Side-chain changes in a nanobody designed against a RelE family toxin

Target sequence: MEVNFYQAGCKNFFKKHVQQTDLIKSRITAAIDQERLTGMSKVKLASRHRVNGCPVYEFRLNLGKIGSARLAFTVANEQATVYFISSKLQKSSFSHDVERIIEKIC

Starting nanobody sequence: EVQLVESGGGLVQPGGSLTLSCAASGFTLSSYVSAWYRQAPGKKRELVAGIYTSGRKYYMDSVKGRFTISRDNAKNSVYLQMNSLRAEDTAVYYCATFRLRPIDDGYEVALDLWGQGTLVTVSS

Structure prediction before any mutation:
């Protein structure tokens, strides 16, 4: 599946990982693909609000030595868009940040 | 002892073809995501093609239609068939594998293994 990254929500995370950006993106793509193929069992809703009519999902991804991240994304038409990535793993803080980002889209 | 060994690199003319091979030992390749990366001189390493555990394939735009990734589970190997080669395809090509292990609220990358690389030179 093609995965797009919303610059305003993802740029701060990728600035911390400039040398590993393509590697991290491939791992995110693989995780989203695996989650779709296994029936979306590991995601939760990141917000009660939708983006362009799509629910916003979230999950945690542990990247080994790179560290851990939580990401928020939508899926539509065989494409995913990642709207926010953070190394902060606290769910309540993460959901709050996601809502600030998606409010700016609409 | 787990390892990945690439082979099949070499010198080829523009428009030519090469098949790269990646043999896995010490683990069963079909349980892992496999990918080919390349790094040209002075450039960052880039993802070229991947094959997921499901057999689903991915290609970067510039190689789509020219390169084919495949997996042979009986030989525990992954291949990259490269056709219509161009000078811009000159690079060291790396085989890599990883697995995504479920955790409570997501996934964890496990066994991030890389080969030593094989050089492909496209030159007249």
């Amino acid at each position: 599946m093609e995965v797009n990254f919303y610059q305003a929500g993802c740029k701060n995370f990728f600035k911390k990982h400039v040398q590993q950006t393509d590697l991290i993106k491939s791992r995110i793509t693989a995780a989203i693909d695996q989650e779709r193929l296994t029936g979306m069992s590991k995601v939760k809703l990141a917000s009660r609000h939708r983006v362009n009519g799509c629910p916003v999902y979230e999950f945690r991804l542990n990247l080994g030595k790179i560290g851990s991240a939580r990401l928020a994304f939508t899926v539509a038409n065989e494409q995913a868009t990642v709207y926010f990535i953070s190394s902060k793993l606290q769910k309540s803080s993460f959901s709050h940040d996601v809502e600030r980002i998606i409010e700016k889209i609409c | 002892e787990v390892q990945l060994v690439e082979s099949g690199g070499g010198l080829v003319q523009p428009g030519g073809s090469l098949t790269l091979s990646c043999a896995a030992s010490g683990f069963t390749l079909s349980s892992y995501v496999s990918a080919w990366y390349r790094q040209a001189p002075g450039k960052k390493r880039e993802l070229v093609a991947g094959i997921y555990t499901s057999g689903r394939k991915y290609y970067m735009d510039s190689v789509k239609g020219r390169f084919t990734i495949s997996r042979d589970n009986a030989k525990n190997s992954v291949y990259l068939q490269m056709n219509s080669l161009r000078a811009e395809d000159t690079a060291v090509y790396y085989c890599a594998t990883f697995r995504l292990r479920p955790i409570d609220d997501g996934y964890e990358v496990a066994l991030d293994l890389w080969g030593q690389g094989t050089l492909v030179t496209v030159s007249s």

The target is the RelE family toxin of a toxin-antitoxin system from Lactobacillaceae. The site spans a helical face from T21 to T38, the loop residue K42, and strand residues F59 to L63 and R70. In the starting complex, the nanobody's CDR3 crosses the helical face and pairs with the strand through backbone hydrogen bonds to target R60 and N62, while CDR2 and the framework also meet the helical face. Residues are numbered sequentially along each chain, without an antibody numbering scheme. All structures and effects described here are computed predictions, not measurements.

Step 1 makes the CDR3 changes D104T and Y107R in the starting design, giving a large predicted loss. Binder D104 only grazes target K42. Binder Y107, however, lies against target Q34, E35 and K42, hydrogen bonds to E35, and pairs its backbone with R60 and N62. The variant cannot be placed reliably on the target. Putting arginine beside target K42 may be unfavorable, but the two changes are not separated. The starting design remains the current lead.

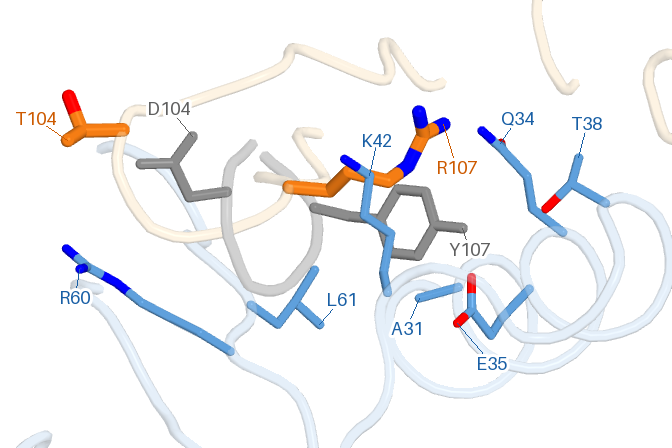
Y107R and D104T are laid onto the earlier pose near target Q34, E35 and K42, with old side chains in gray, new ones in orange and target residues in blue. Throughout, dashed lines are the polar contacts of just the one model drawn; the text follows the consensus of the predictions, so the two can differ.

Step 2 combines F98K and G106Q in CDR3 and ranks far worse. The ring of binder F98 rests on target R27 and A30, and binder G106 lightly touches target K42, F59 and R60. No dependable binding geometry emerges for the variant. Lysine may be repelled by R27, and glutamine may crowd a turn suited to glycine. Neither change is kept.

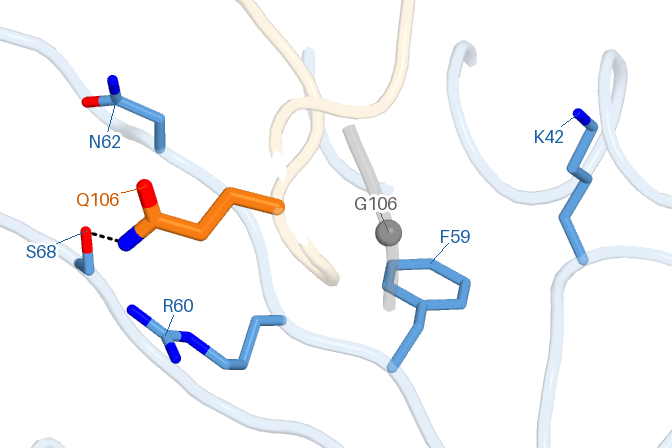
G106Q is shown with target K42, F59, R60 and N62.

Step 3, L100V in CDR3, is predicted to strengthen binding. Valine covers target A30, A31 and Q34 as leucine does, though the backbone hydrogen bond to Q34 disappears. Binder Y107 gains contact with target A31 and F59, and binder K44 with target Q19, while the salt bridge from binder R56 to target D33 is lost. The shorter side chain may let the loop settle closer to the helix. This variant becomes the current lead.

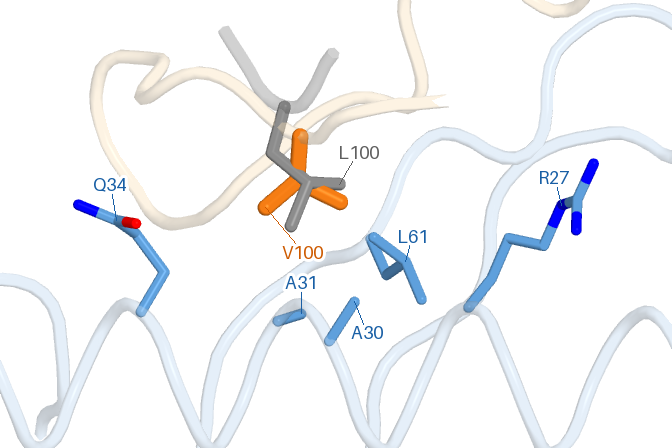
L100V is shown with target A30, A31 and Q34.

Step 4 introduces I103L and D105A in CDR3, and the result is a large predicted loss. In the current lead, the backbone of binder I103 hydrogen bonds to target K42, while binder D105 pairs with the backbone of target R60 and forms a salt bridge with target R70. The variant's position on the target is uncertain. Alanine cannot complement this basic patch, a plausible cause, although I103L may contribute. Both changes are dropped.

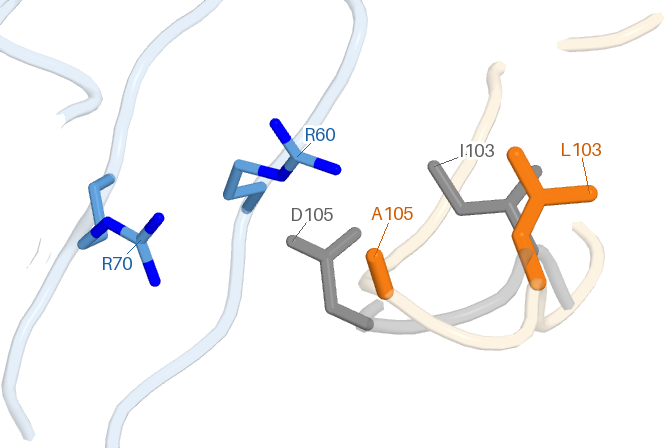
D105A and I103L are shown with target R60 and R70.

Step 5 pairs I103L with Y107F and ranks far worse than the current lead. Phenylalanine preserves the backbone pairing and most of the packing, but loses contact with target Q34 and the hydrogen bond to target E35. Binder L103 no longer hydrogen bonds to target K42, and the contacts of binder K44 with target Q19 and binder V109 with target L63 also go. The tyrosine hydroxyl may matter, but its effect cannot be separated from that of I103L. The lead is unchanged.

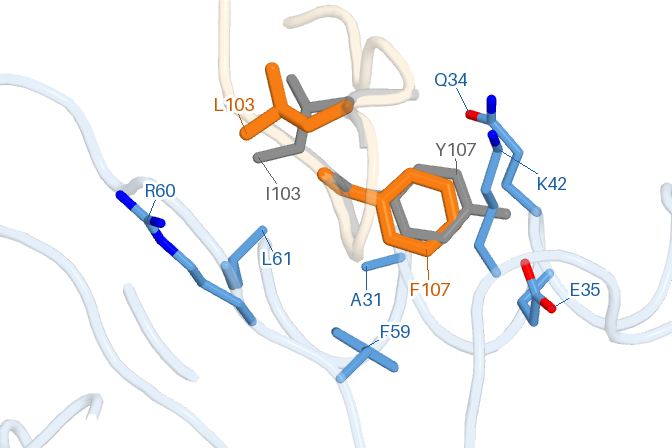
Y107F and I103L are shown with target A31, E35, K42 and F59.

Step 6, V100L with D104E, is predicted to weaken binding. Leucine meets the same helical residues as valine, and glutamate, like aspartate, only brushes target K42. Binder R56 regains its salt bridge to target D33 but comes close to the like charge of target R36. Binder K44, L47 and Y107 lose contact with target Q19, D22 and A31, respectively. This partial reversal of step 3 is consistent with a preference for valine, and neither change is retained.

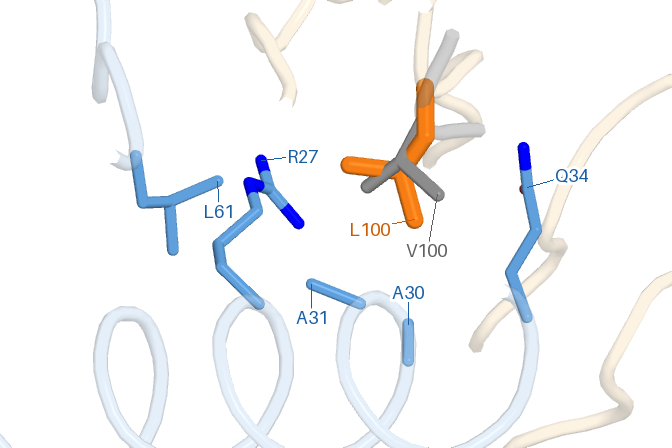
V100L is shown with target A30, A31 and Q34.

Step 7 brings together Y58E in CDR2 and G106D in CDR3, for a large predicted loss. Binder Y58 rests against target S26 in the current lead, and binder G106 sits just before Y107, beside the target strand. The altered complex is too uncertain to interpret. Lost aromatic packing or a less flexible turn could each be responsible. The pair is discarded.

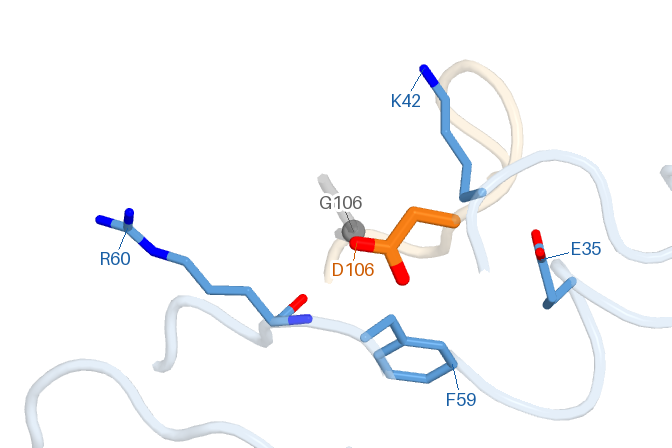
G106D is laid onto the earlier pose near target E35, K42, F59 and R60.

Step 8 tests I103Y and V109I in CDR3, which together rank far worse. Binder V109 fits against target R27 and L63 and pairs its backbone with target N62, while binder I103 holds target K42 through its backbone. The variant has no reliable placement. Both replacements add bulk, which might disturb the loop's fit, but neither is tested alone. The current lead stands.

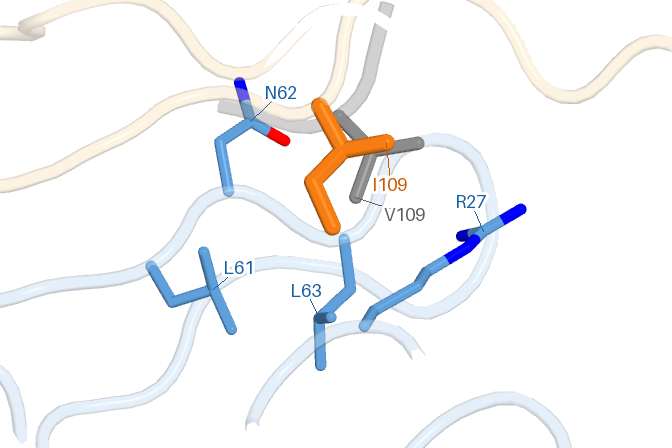
V109I is shown with target R27, L61, N62 and L63.

Step 9 makes T28S in CDR1 and K57L in CDR2 and yields a predicted gain. Neither position touches the target consistently, before or after. Elsewhere, hydrogen bonds appear from the backbone of binder L47 to target D22 and from binder Y52 to target S26, while binder K44 leaves target Q19. An indirect adjustment around CDR2 is possible, but the contacts do not reveal which change matters. Both join V100 in the current lead.

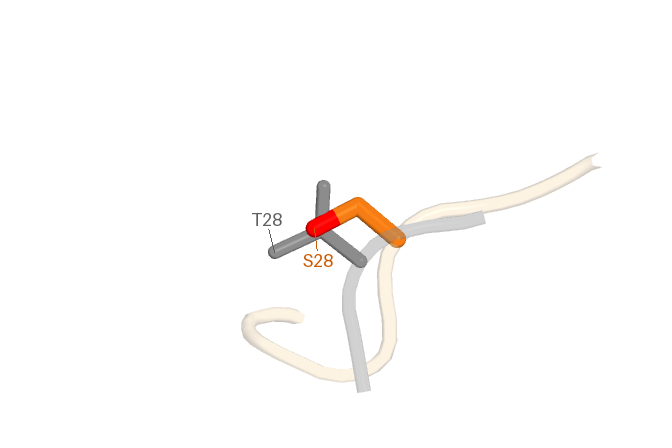
T28S is shown, with no target residue close enough to be drawn.

Step 10, D104H with D112Q in CDR3, is predicted to weaken binding greatly. Histidine keeps only a marginal contact with target K42. Glutamine gives up the salt bridge from binder D112 to target R27 and merely skims L23 and R27. The backbone of binder V109 gains a hydrogen bond to R27, but both hydrogen bonds gained in step 9 vanish, as does the packing of binder L47 against target D22. The missing charge pair is the likelier cause, though it is not isolated. Neither change is carried forward.

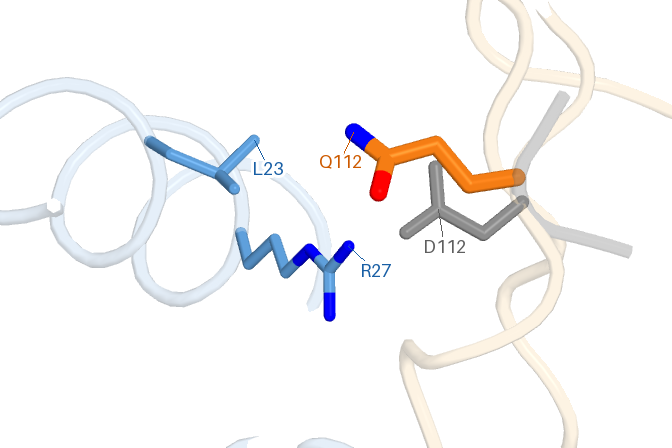
D112Q is shown with target L23 and R27.

Step 11 makes the single change I103E and ranks far worse. Binder I103 bonds to target K42 through its backbone, and with glutamate the nanobody has no well-defined place on the target. An acid might seem suitable near a lysine, so the contacts do not explain the result. Because the leucine and tyrosine variants also rank far worse, albeit with other changes, isoleucine's beta-branched, nonpolar side chain may help shape the loop. I103 stays.

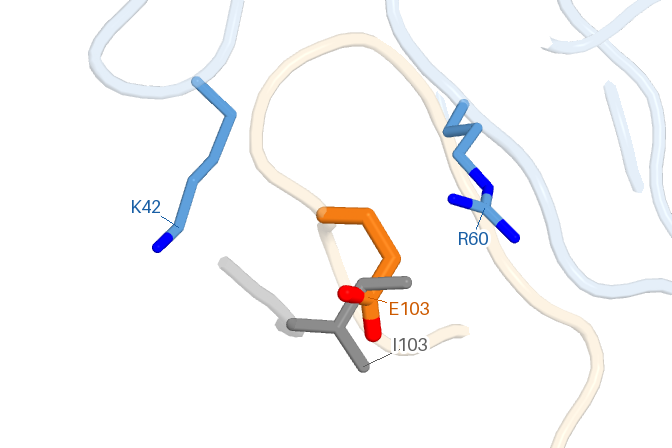
I103E is laid onto the earlier pose near target K42 and R60.

Step 12 changes two neighbors, G106Q and Y107H, with a large predicted loss. In the current lead, binder Y107 nestles among target A31, Q34, E35, K42 and F59 and hydrogen bonds to E35 and T38, while binder G106 makes only glancing contacts. No trustworthy arrangement is obtained for the variant. Histidine may fill this space poorly, but G106Q also appears in step 2 and could be harmful itself. Both are set aside.

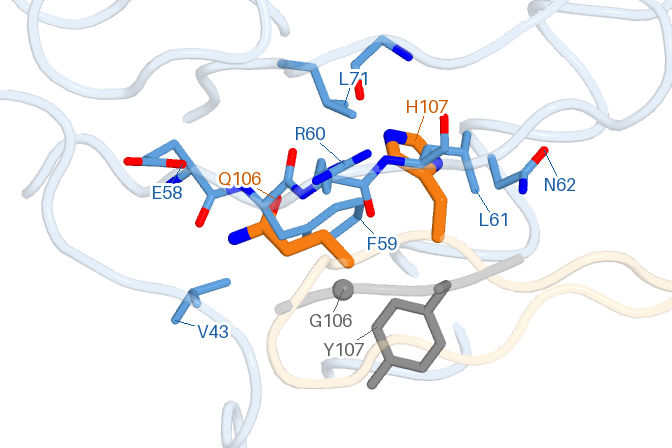
Y107H and G106Q are laid onto the earlier pose near target F59, R60, L61 and N62.

Step 13 introduces A110V and L111N in CDR3 and ranks better. Neither position has a persistent target contact in either form, and no contacts are gained or lost elsewhere, so the interface offers no direct explanation. The changes may influence the loop's conformation between binder V109 and D112, both of which engage target R27. They enter the current lead together.

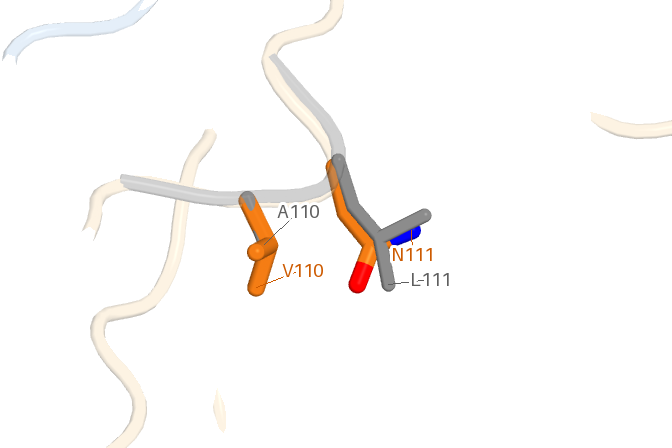
A110V and L111N are shown, with no target residue near enough to be drawn.

Step 14, Y52I in CDR2, produces a large predicted loss. Binder Y52 hydrogen bonds to target S26 and lies across target T29 and A30. Isoleucine instead touches target D33, and binder Y37 loses contact with target L23. Tyrosine's flat ring and distant hydroxyl appear to suit this stretch of small residues, and isoleucine supplies neither. Y52 is retained.

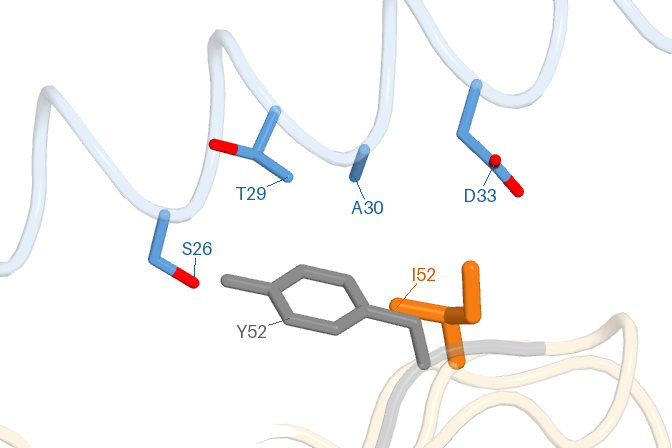
Y52I is shown with target S26, T29, A30 and D33.

Step 15 makes V109Y, which is predicted to weaken binding greatly. Tyrosine keeps the contacts with target R27 and L63 and the backbone pairing with target N62. Farther away, binder L47 loses its packing against target D22 and binder Y52 its hydrogen bond to target S26, while binder S54 gains one to target D33. The larger side chain may push the nanobody out of position, a reading compatible with the V109I variant in step 8. Valine stays.

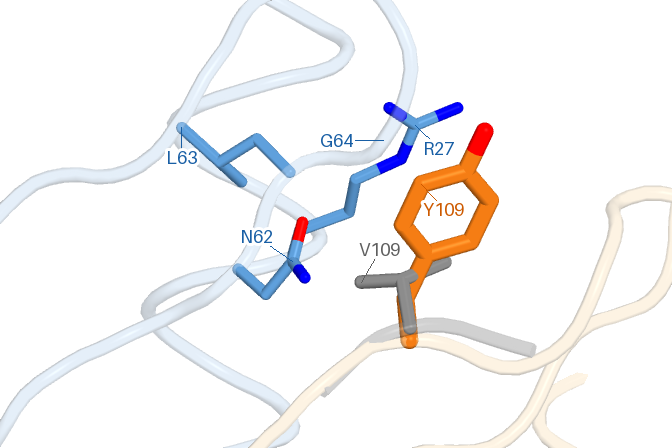
V109Y is shown with target R27, N62, L63 and G64.

Step 16 combines Y52N and Y107T and ranks far worse. In the current lead, these tyrosines provide packing and hydrogen bonds, binder Y52 around target S26 and A30, and binder Y107 around target E35 and F59. The variant cannot be positioned with confidence. Asparagine and threonine can form hydrogen bonds but probably lack the reach and surface of the rings. Their separate effects are unknown, and neither is kept.

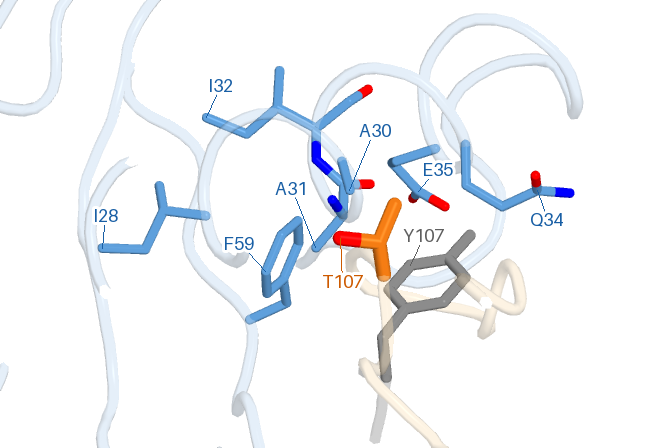
Y107T is laid onto the earlier pose near target A31, Q34, E35 and F59.

The best design of the series carries T28S, K57L, L100V, A110V and L111N. It ranks far better than the start, and its interface is predicted with confidence.

Final nanobody sequence: EVQLVESGGGLVQPGGSLTLSCAASGFSLSSYVSAWYRQAPGKKRELVAGIYTSGRLYYMDSVKGRFTISRDNAKNSVYLQMNSLRAEDTAVYYCATFRVRPIDDGYEVVNDLWGQGTLVTVSS

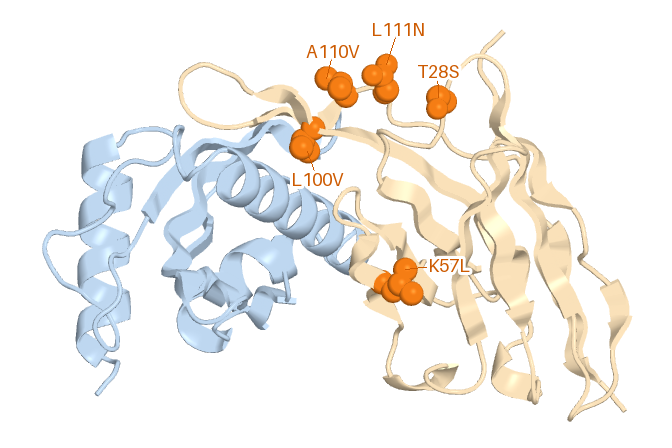
The final complex is shown with the target in pale blue, the binder in pale orange and the side chains that differ from the start as orange spheres.

Against this target, the predictions favor a CDR3 whose backbone pairs with target R60 and N62 through binder positions 105, 107 and 109. The clearest side-chain preferences in the binder come from single changes: valine at 100 against the helix, isoleucine at 103, a compact valine at 109 between target R27 and L63, and tyrosine at 52 reaching target S26. Paired changes suggest, less firmly, keeping binder Y107 between the helix and strand, G106 beside it, an aromatic residue at 98, and aspartates at 105 and 112 to meet target R70 and R27. The predictions argue against adding bulk at binder positions 100, 106 or 109, placing an acid at 103, replacing the interface tyrosines, or neutralizing those two aspartates. Binder positions without steady target contact, here 28 with 57 and 110 with 111, offer room for predicted gains while this core stays intact.